# Variants of a minibinder against the PqqA binding protein

The target was the bacterial PqqA binding protein.

Target sequence: MRAEETDVPRLPRGVKLKYDQVRERHVLLAPERAFDIDETAAAVLELVDGQRTCGQIVDALALRFDEKREVIADDVRDMIGDLIARRVIER

Starting binder sequence: SDPRVEKQLEKIRKEDKPIVKKVLKEKLGITDEEDVQLSLSFAAGYIFLVLRPYDVEKLSDKDLEEIRKSVVNIVKADPAWFIDQ

A model of the two together, with the target as the first chain:
């Protein structure tokens, strides 16, 4: 299910985005679980703070990547929706 | 859900707990039991990053023990990476 632009996603307690310098990978670290994440997911998750709406995350990334907002919005809304479905983040 | 991997996760939570508690206290001043438990859970999770390039079915029990011990050594070297901050 896609995220709505009014959603305010957050990382649950104990779920952390980190950079593993030994393995040179972005890592999502959680209790009893950890996995590598790609650069696109890391860019989105860096803006997930429980204060920014999904729409504000879209705006920031569209500016950063100098890309059409509608393209960024489709990608971000799908990614955030997937991360919520996987219980990596909360809406 | 390899039972041999689950055994190593349990060893982190129990056998390695005193080492992790000592490092958290000495290096970070952390003594709260909930924070210690959370750090142990992060260390247990990190095992899966180290295991990722392997076919676990081909690893011996000694290989798994060495992997667990390497994770504990990483926690000892950089405990701040394994706390909720």
């Amino acid at each position: 299910m896609r995220a709505e632009e009014t959603d305010v996603p957050r990382l649950p307690r104990g779920v952390k985005l980190k950079y593993d310098q030994v393995r040179e990978r972005h890592v999502l670290l959680a209790p009893e679980r950890a996995f590598d994440i790609d650069e696109t997911a890391a860019a989105v998750l860096e803006l997930v703070d429980g204060q920014r709406t999904c729409g504000q995350i879209v705006d920031a990334l569209a500016l950063r990547f100098d890309e059409k907002r509608e393209v960024i919005a489709d990608d971000v809304r799908d990614m955030i929706g997937d991360l919520i479905a996987r219980r990596v983040i909360e809406r | 859900s390899d039972p041999r991997v689950e055994k190593q996760l349990e060893k982190i939570r129990k056998e390695d707990k005193p080492i992790v508690k000592k490092v958290l206290k000495e290096k970070l001043g952390i003594t709260d039991e909930e924070d210690v438990q959370l750090s142990l859970s992060f260390a247990a999770g990190y095992i899966f990053l180290v295991l990722r390039p392997y076919d676990v079915e081909k690893l011996s029990d000694k290989d798994l023990e060495e992997i667990r011990k390497s994770v504990v050594n990483i926690v000892k070297a950089d405990p701040a990476w394994f706390i909720d901050q």

All structures and binding outcomes described here were computed, not measured.

## A44D

The A44D variant's predicted grip on the target was far looser than the starting design's. Binder A44, in helix 2, had only grazed target E32, and with aspartate there the complex could not be modelled reliably. A carboxylate beside a glutamate may have been repelled, and aspartate also supports a helix less well than alanine. The start remained the running best.

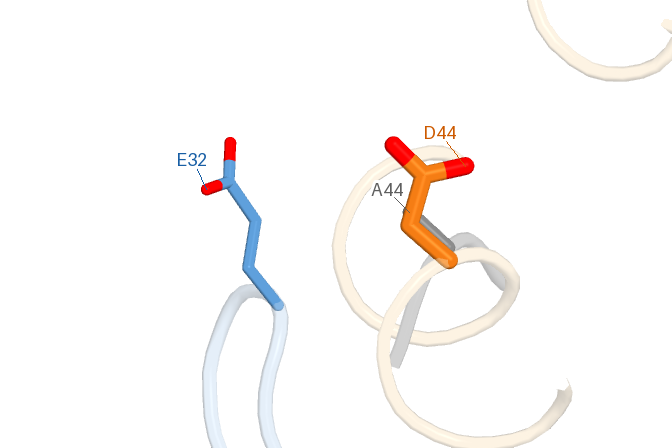
A44D is shown beside target E32, with the old side chain gray, the new one orange and target residues blue. The close-ups each come from a single predicted structure, whose polar contacts are dashed; the text goes by what most predictions agree on, which may be fewer bonds.

## I83E

The effect of I83E on predicted binding was neutral. Binder I83, in the C-terminal loop, hydrogen-bonded to target K16 through its backbone, and E83 did the same. A main-chain bond needs no particular side chain, which probably explained the tolerance. The change was not kept.

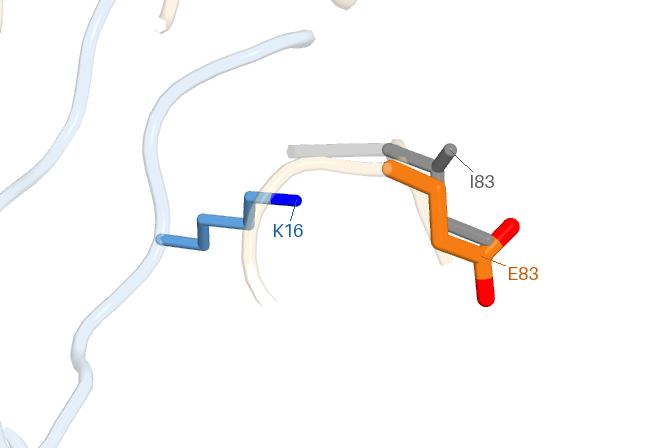
I83E is shown with target K16.

## F42A+G45H

Predicted binding to the target after F42A+G45H: greatly reduced. In binder helix 2, F42 had lain against target G14, K16, L29, A30 and P31, while G45 skimmed A30, E32, R33 and A34. The variant had no dependable bound position. Alanine removed a broad packing surface and histidine added bulk at a close approach, so either could have been responsible. Both were dropped.

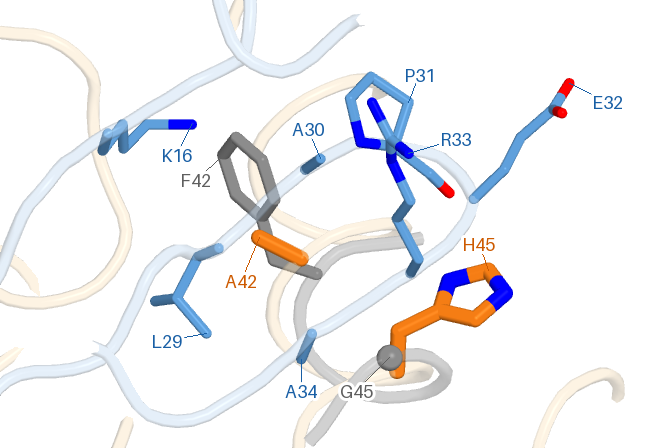
F42A+G45H is shown with target K16 and L29 through A34.

## A44G

The A44G variant's modelled grip was much looser than that of the running best. Binder A44's slight contact with target E32 seemed too small to explain this, and no trustworthy complex emerged for comparison. Glycine's flexibility may have destabilized helix 2. Alanine stayed.

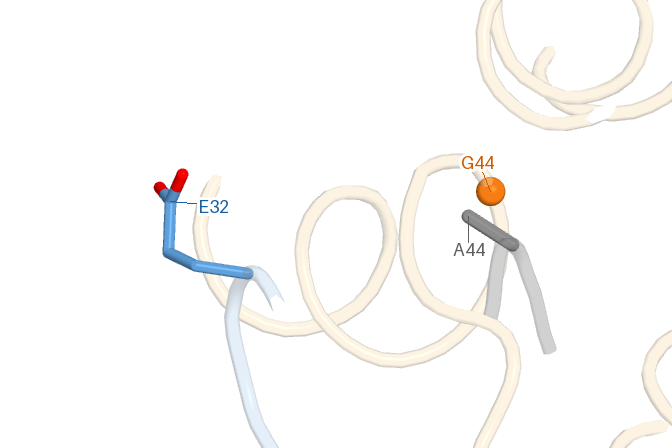
A44G is shown next to target E32.

## Y46E

The effect of Y46E on computed binding was strongly negative. Binder Y46, in helix 2, had hydrogen-bonded to target D20, whereas the variant could not be placed with confidence. Glutamate removed both the ring and its hydroxyl donor, and presumably set one negative charge against another. The change was discarded.

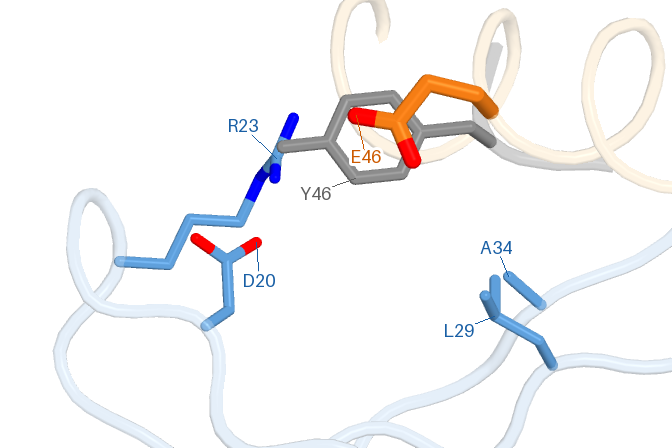
Y46E is shown among target D20, R23, L29 and A34.

## E34Q+D84N

Predicted binding after E34Q+D84N: essentially unchanged. Binder position 34, in helix 2, had no lasting target contact with either side chain. In the binder's loop, D84 had formed a salt bridge with target R13, while N84 only brushed G14 and K16. That bridge apparently contributed little, as is common for exposed ion pairs. Neither change was retained.

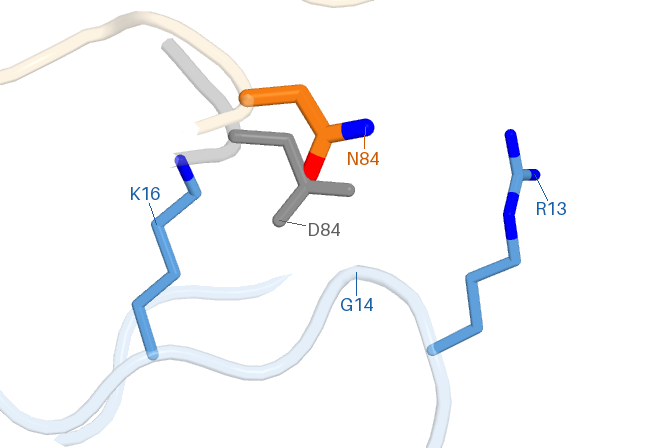
D84N is shown with target R13, G14 and K16.

## F48K

The F48K variant's predicted grip was tighter than before. Binder F48, in helix 2, had scarcely reached target E32. K48 packed against it, formed a salt bridge with it and hydrogen-bonded to its backbone. Binder S41 also gained a bond to the E32 backbone, although binder R52 lost its salt bridge to target D36. A flexible, positively charged donor plausibly suited this acidic spot better than a phenyl ring. This variant became the running best.

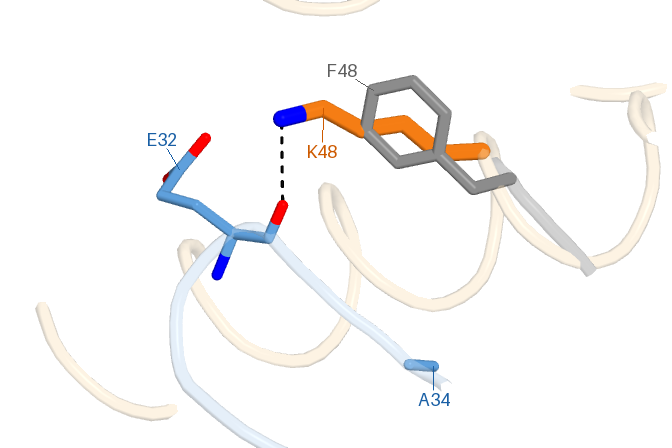
F48K is shown with target E32 and A34.

## W81Q

The effect of W81Q on modelled binding was neutral. Binder W81, in the loop, had covered target K18, D20, V27 and L29 and hydrogen-bonded to the Y19 backbone; Q81 rested on K18 alone. Binder A80 gained a backbone bond to target K16, while binder K48 lost its packing and salt bridge with E32. The large ring seemed dispensable, perhaps because the loop could adjust. The change was not kept.

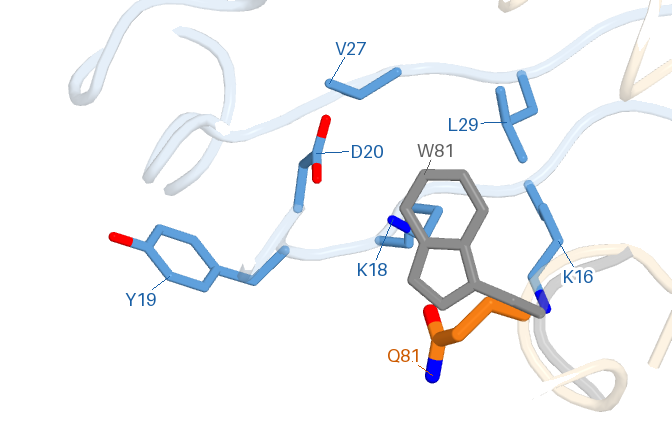
W81Q is shown with target K16, K18, Y19, D20, V27 and L29.

## R13K+E34K

Computed binding after R13K+E34K: about the same. In binder helix 1, K13 preserved the arginine's salt bridge to target E32 and added packing there. Binder E34 had paired with target R13 in the running best, but K34 found no stable partner. Elsewhere, binder I83 gained a backbone bond to target K18, while binder S41 and F82 lost packing and K48 lost its salt bridge. Gains and losses may have cancelled, and the pair was set aside.

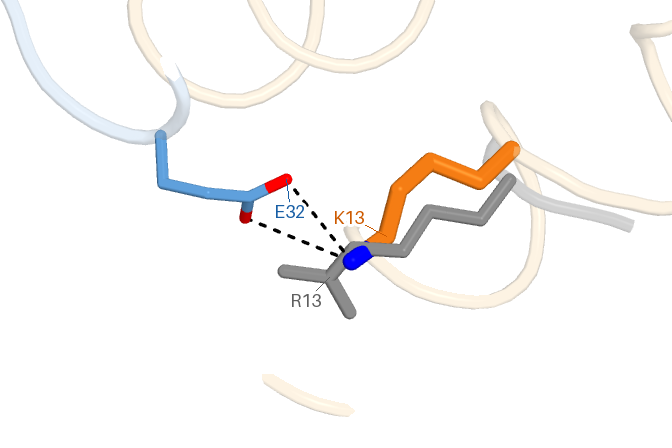
The binder's R13K change is shown with target E32.

## I83Y+D84Q

The I83Y+D84Q variant's expected grip was no tighter or looser than before. Binder I83 only grazed target K16 in the running best, and Y83 made a backbone bond to it. Binder D84 had formed salt bridges with target R13 and K16, plus packing and a hydrogen bond at G14; Q84 merely brushed G14 and K16. Again the charge at 84 looked optional. Neither change was carried forward.

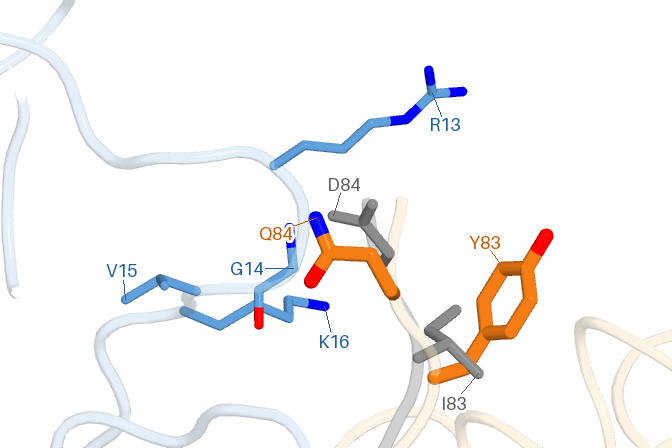
I83Y+D84Q is shown with target R13 through K16.

## F42Y+A44V

The effect of F42Y+A44V on predicted binding was positive. Binder Y42 kept the ring's packing against target G14, L29, A30 and P31, reached K16 and added a hydrogen bond to the G14 backbone. Binder V44 settled against target E32, which alanine had hardly touched. Meanwhile, binder K48 lost its packing and salt bridge at E32, and binder F82 came off target L29. The new hydroxyl, the larger nonpolar side chain or both may have helped. Both joined F48K in the running best.

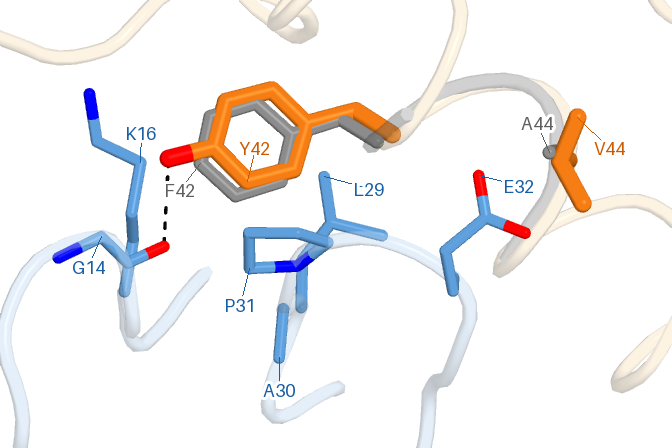
F42Y+A44V is shown with target G14, K16 and L29 through E32.

## G45L+R52Y

Modelled binding after G45L+R52Y: sharply reduced. Binder L45 pressed against target E32, R33 and A34, and Y52, further along helix 2, lost the arginine's hydrogen bond to the A34 backbone. The binder's loop gained backbone bonds to target K18, but binder R13 lost its bridge to E32, and binder L38 and S41 left P31. Leucine may have wedged the helix away, though its effect was not separated from that of R52Y. Both were dropped.

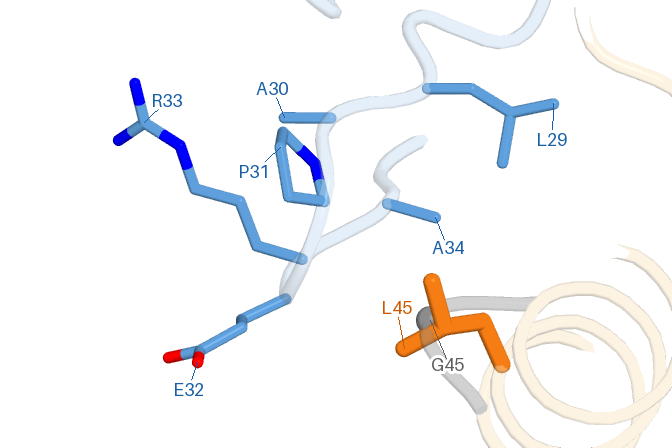
G45L is shown against target L29 through A34.

## S41N+G45K

The S41N+G45K variant's predicted grip was far looser than before. Binder S41, in helix 2, had nestled against target P31 and E32, with hydrogen bonds to E32 that included one between the two backbones. Binder G45 had skimmed the same stretch. No reliable complex was obtained. Both changes enlarged residues where the chains ran close, so crowding at either was plausible. The running best stood.

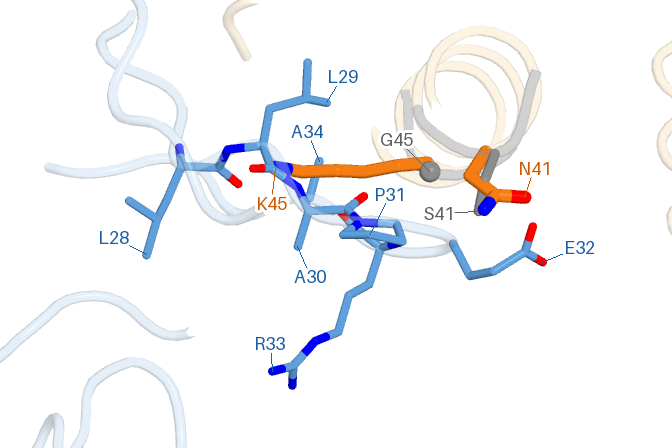
S41N+G45K is shown laid onto the earlier design's pose, with target L28 through A34.

## Y46N+I83E

The effect of Y46N+I83E on computed binding was strongly negative. Binder Y46 had packed against target D20 and hydrogen-bonded to it, whereas the shorter N46 only grazed R23, L29 and A34. Binder E83 lost the backbone bond to target K16. Despite new contacts from binder E34 and W81, binder S41 lost hydrogen bonds to E32 and Y42 slipped off P31. Y46N was the likelier cause, since I83E alone had been neutral, albeit in the starting design. Neither was kept.

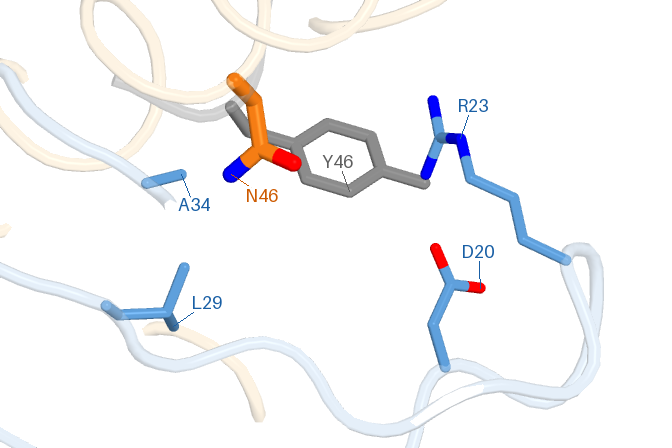
Y46N is shown with target D20, R23, L29 and A34.

## W81L

Predicted binding after W81L: improved. Binder L81 retained packing against target K18, D20 and L29 while giving up Y19 and V27. Binder A80 and I83 gained backbone bonds to target K18, and binder Y46 gained a hydrogen bond to target R23, although binder L49 lost V27. A smaller hydrophobic residue may have let the loop settle along the target strand while preserving packing that glutamine had lacked. W81L entered the running best.

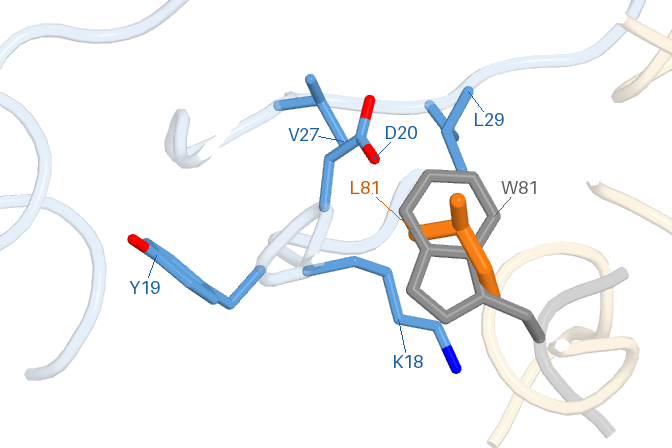
W81L is shown with target K18, Y19, D20, V27 and L29.

## L49V

The L49V variant's modelled grip was looser than before. Binder L49, in helix 2, had spanned target R23, A34, F35 and D36, but V49 reached only A34 and F35. Binder R52 and I83 also lost their hydrogen bonds to target A34 and K18, respectively, and binder D84 lost packing at K16. Valine was probably too short to cover this patch, and leucine stayed.

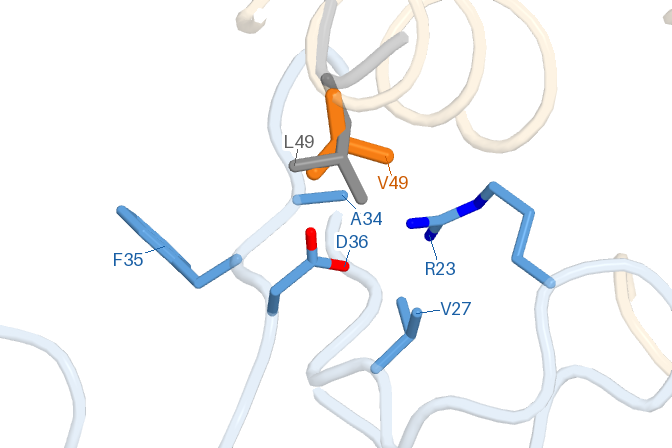
L49V is shown with target R23, V27, A34, F35 and D36.

## Y42L

The effect of Y42L on predicted binding was negative. Binder L42 still lay against target L29, A30 and P31, but lost tyrosine's packing and hydrogen bond at G14. Among other shifts, binder L38 moved from target P31 to G14, and binder Y46 lost its bond to R23. Leucine apparently supplied hydrophobic contact without the reach or hydroxyl of tyrosine. The change was discarded.

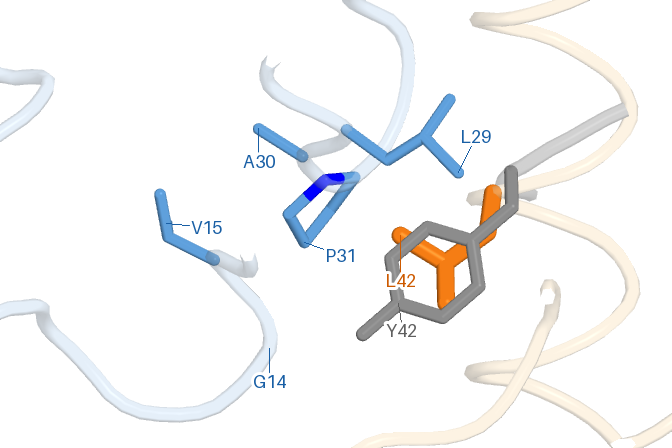
Y42L is shown with target G14, V15, L29, A30 and P31.

## I83A

Computed binding after I83A: effectively unchanged. Binder I83 had made a backbone bond to target K18, and A83 made one to K16 instead. As with I83E, the main chain seemed to matter more than the side chain. Isoleucine was retained.

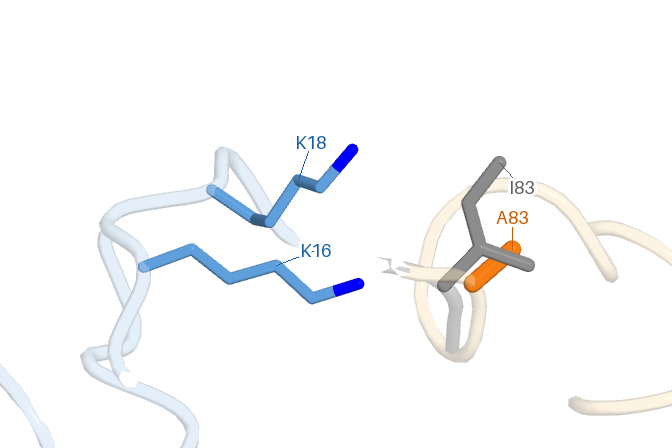
I83A is shown with target K16 and K18.

## F42Y+A44V+F48K+W81L

The best design overall carried these four changes. It was predicted to bind far better than the start, and its interface was modelled with confidence.

Final binder sequence: SDPRVEKQLEKIRKEDKPIVKKVLKEKLGITDEEDVQLSLSYAVGYIKLVLRPYDVEKLSDKDLEEIRKSVVNIVKADPALFIDQ

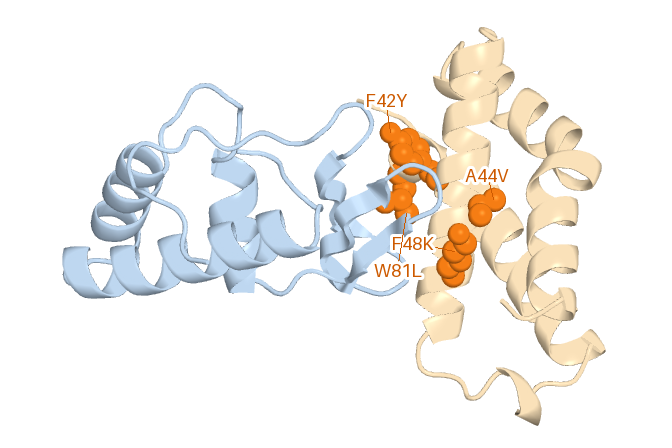
The whole final complex is shown with the target pale blue, the binder pale orange and the side chains of F42Y+A44V+F48K+W81L as orange spheres.

## What the predictions favored

The predictions favored a binder helix lying close along target L29 through D36, anchored by three large side chains. These were an aromatic ring at 42, with tyrosine also bonding to the target G14 backbone; tyrosine at 46, reaching target D20 and R23; and leucine at 49, covering target A34 through D36. Around target E32, the preferred binder had a small nonpolar residue at 44 and lysine at 48, whose bond to the target backbone outlasted its salt bridge. It also kept S41 and G45 small, R13 positive and R52 bonded to target A34, although these four were only varied in pairs.

In the binder's loop, the predictions favored leucine at 81 and backbone bonds to the target strand at K18, with little preference among the side chains tried at 83 and 84. The changes to avoid were aspartate or glycine at 44, shorter side chains at 42, 46 or 49, and probably bulk at 45, since every pair that added it was predicted to bind far worse.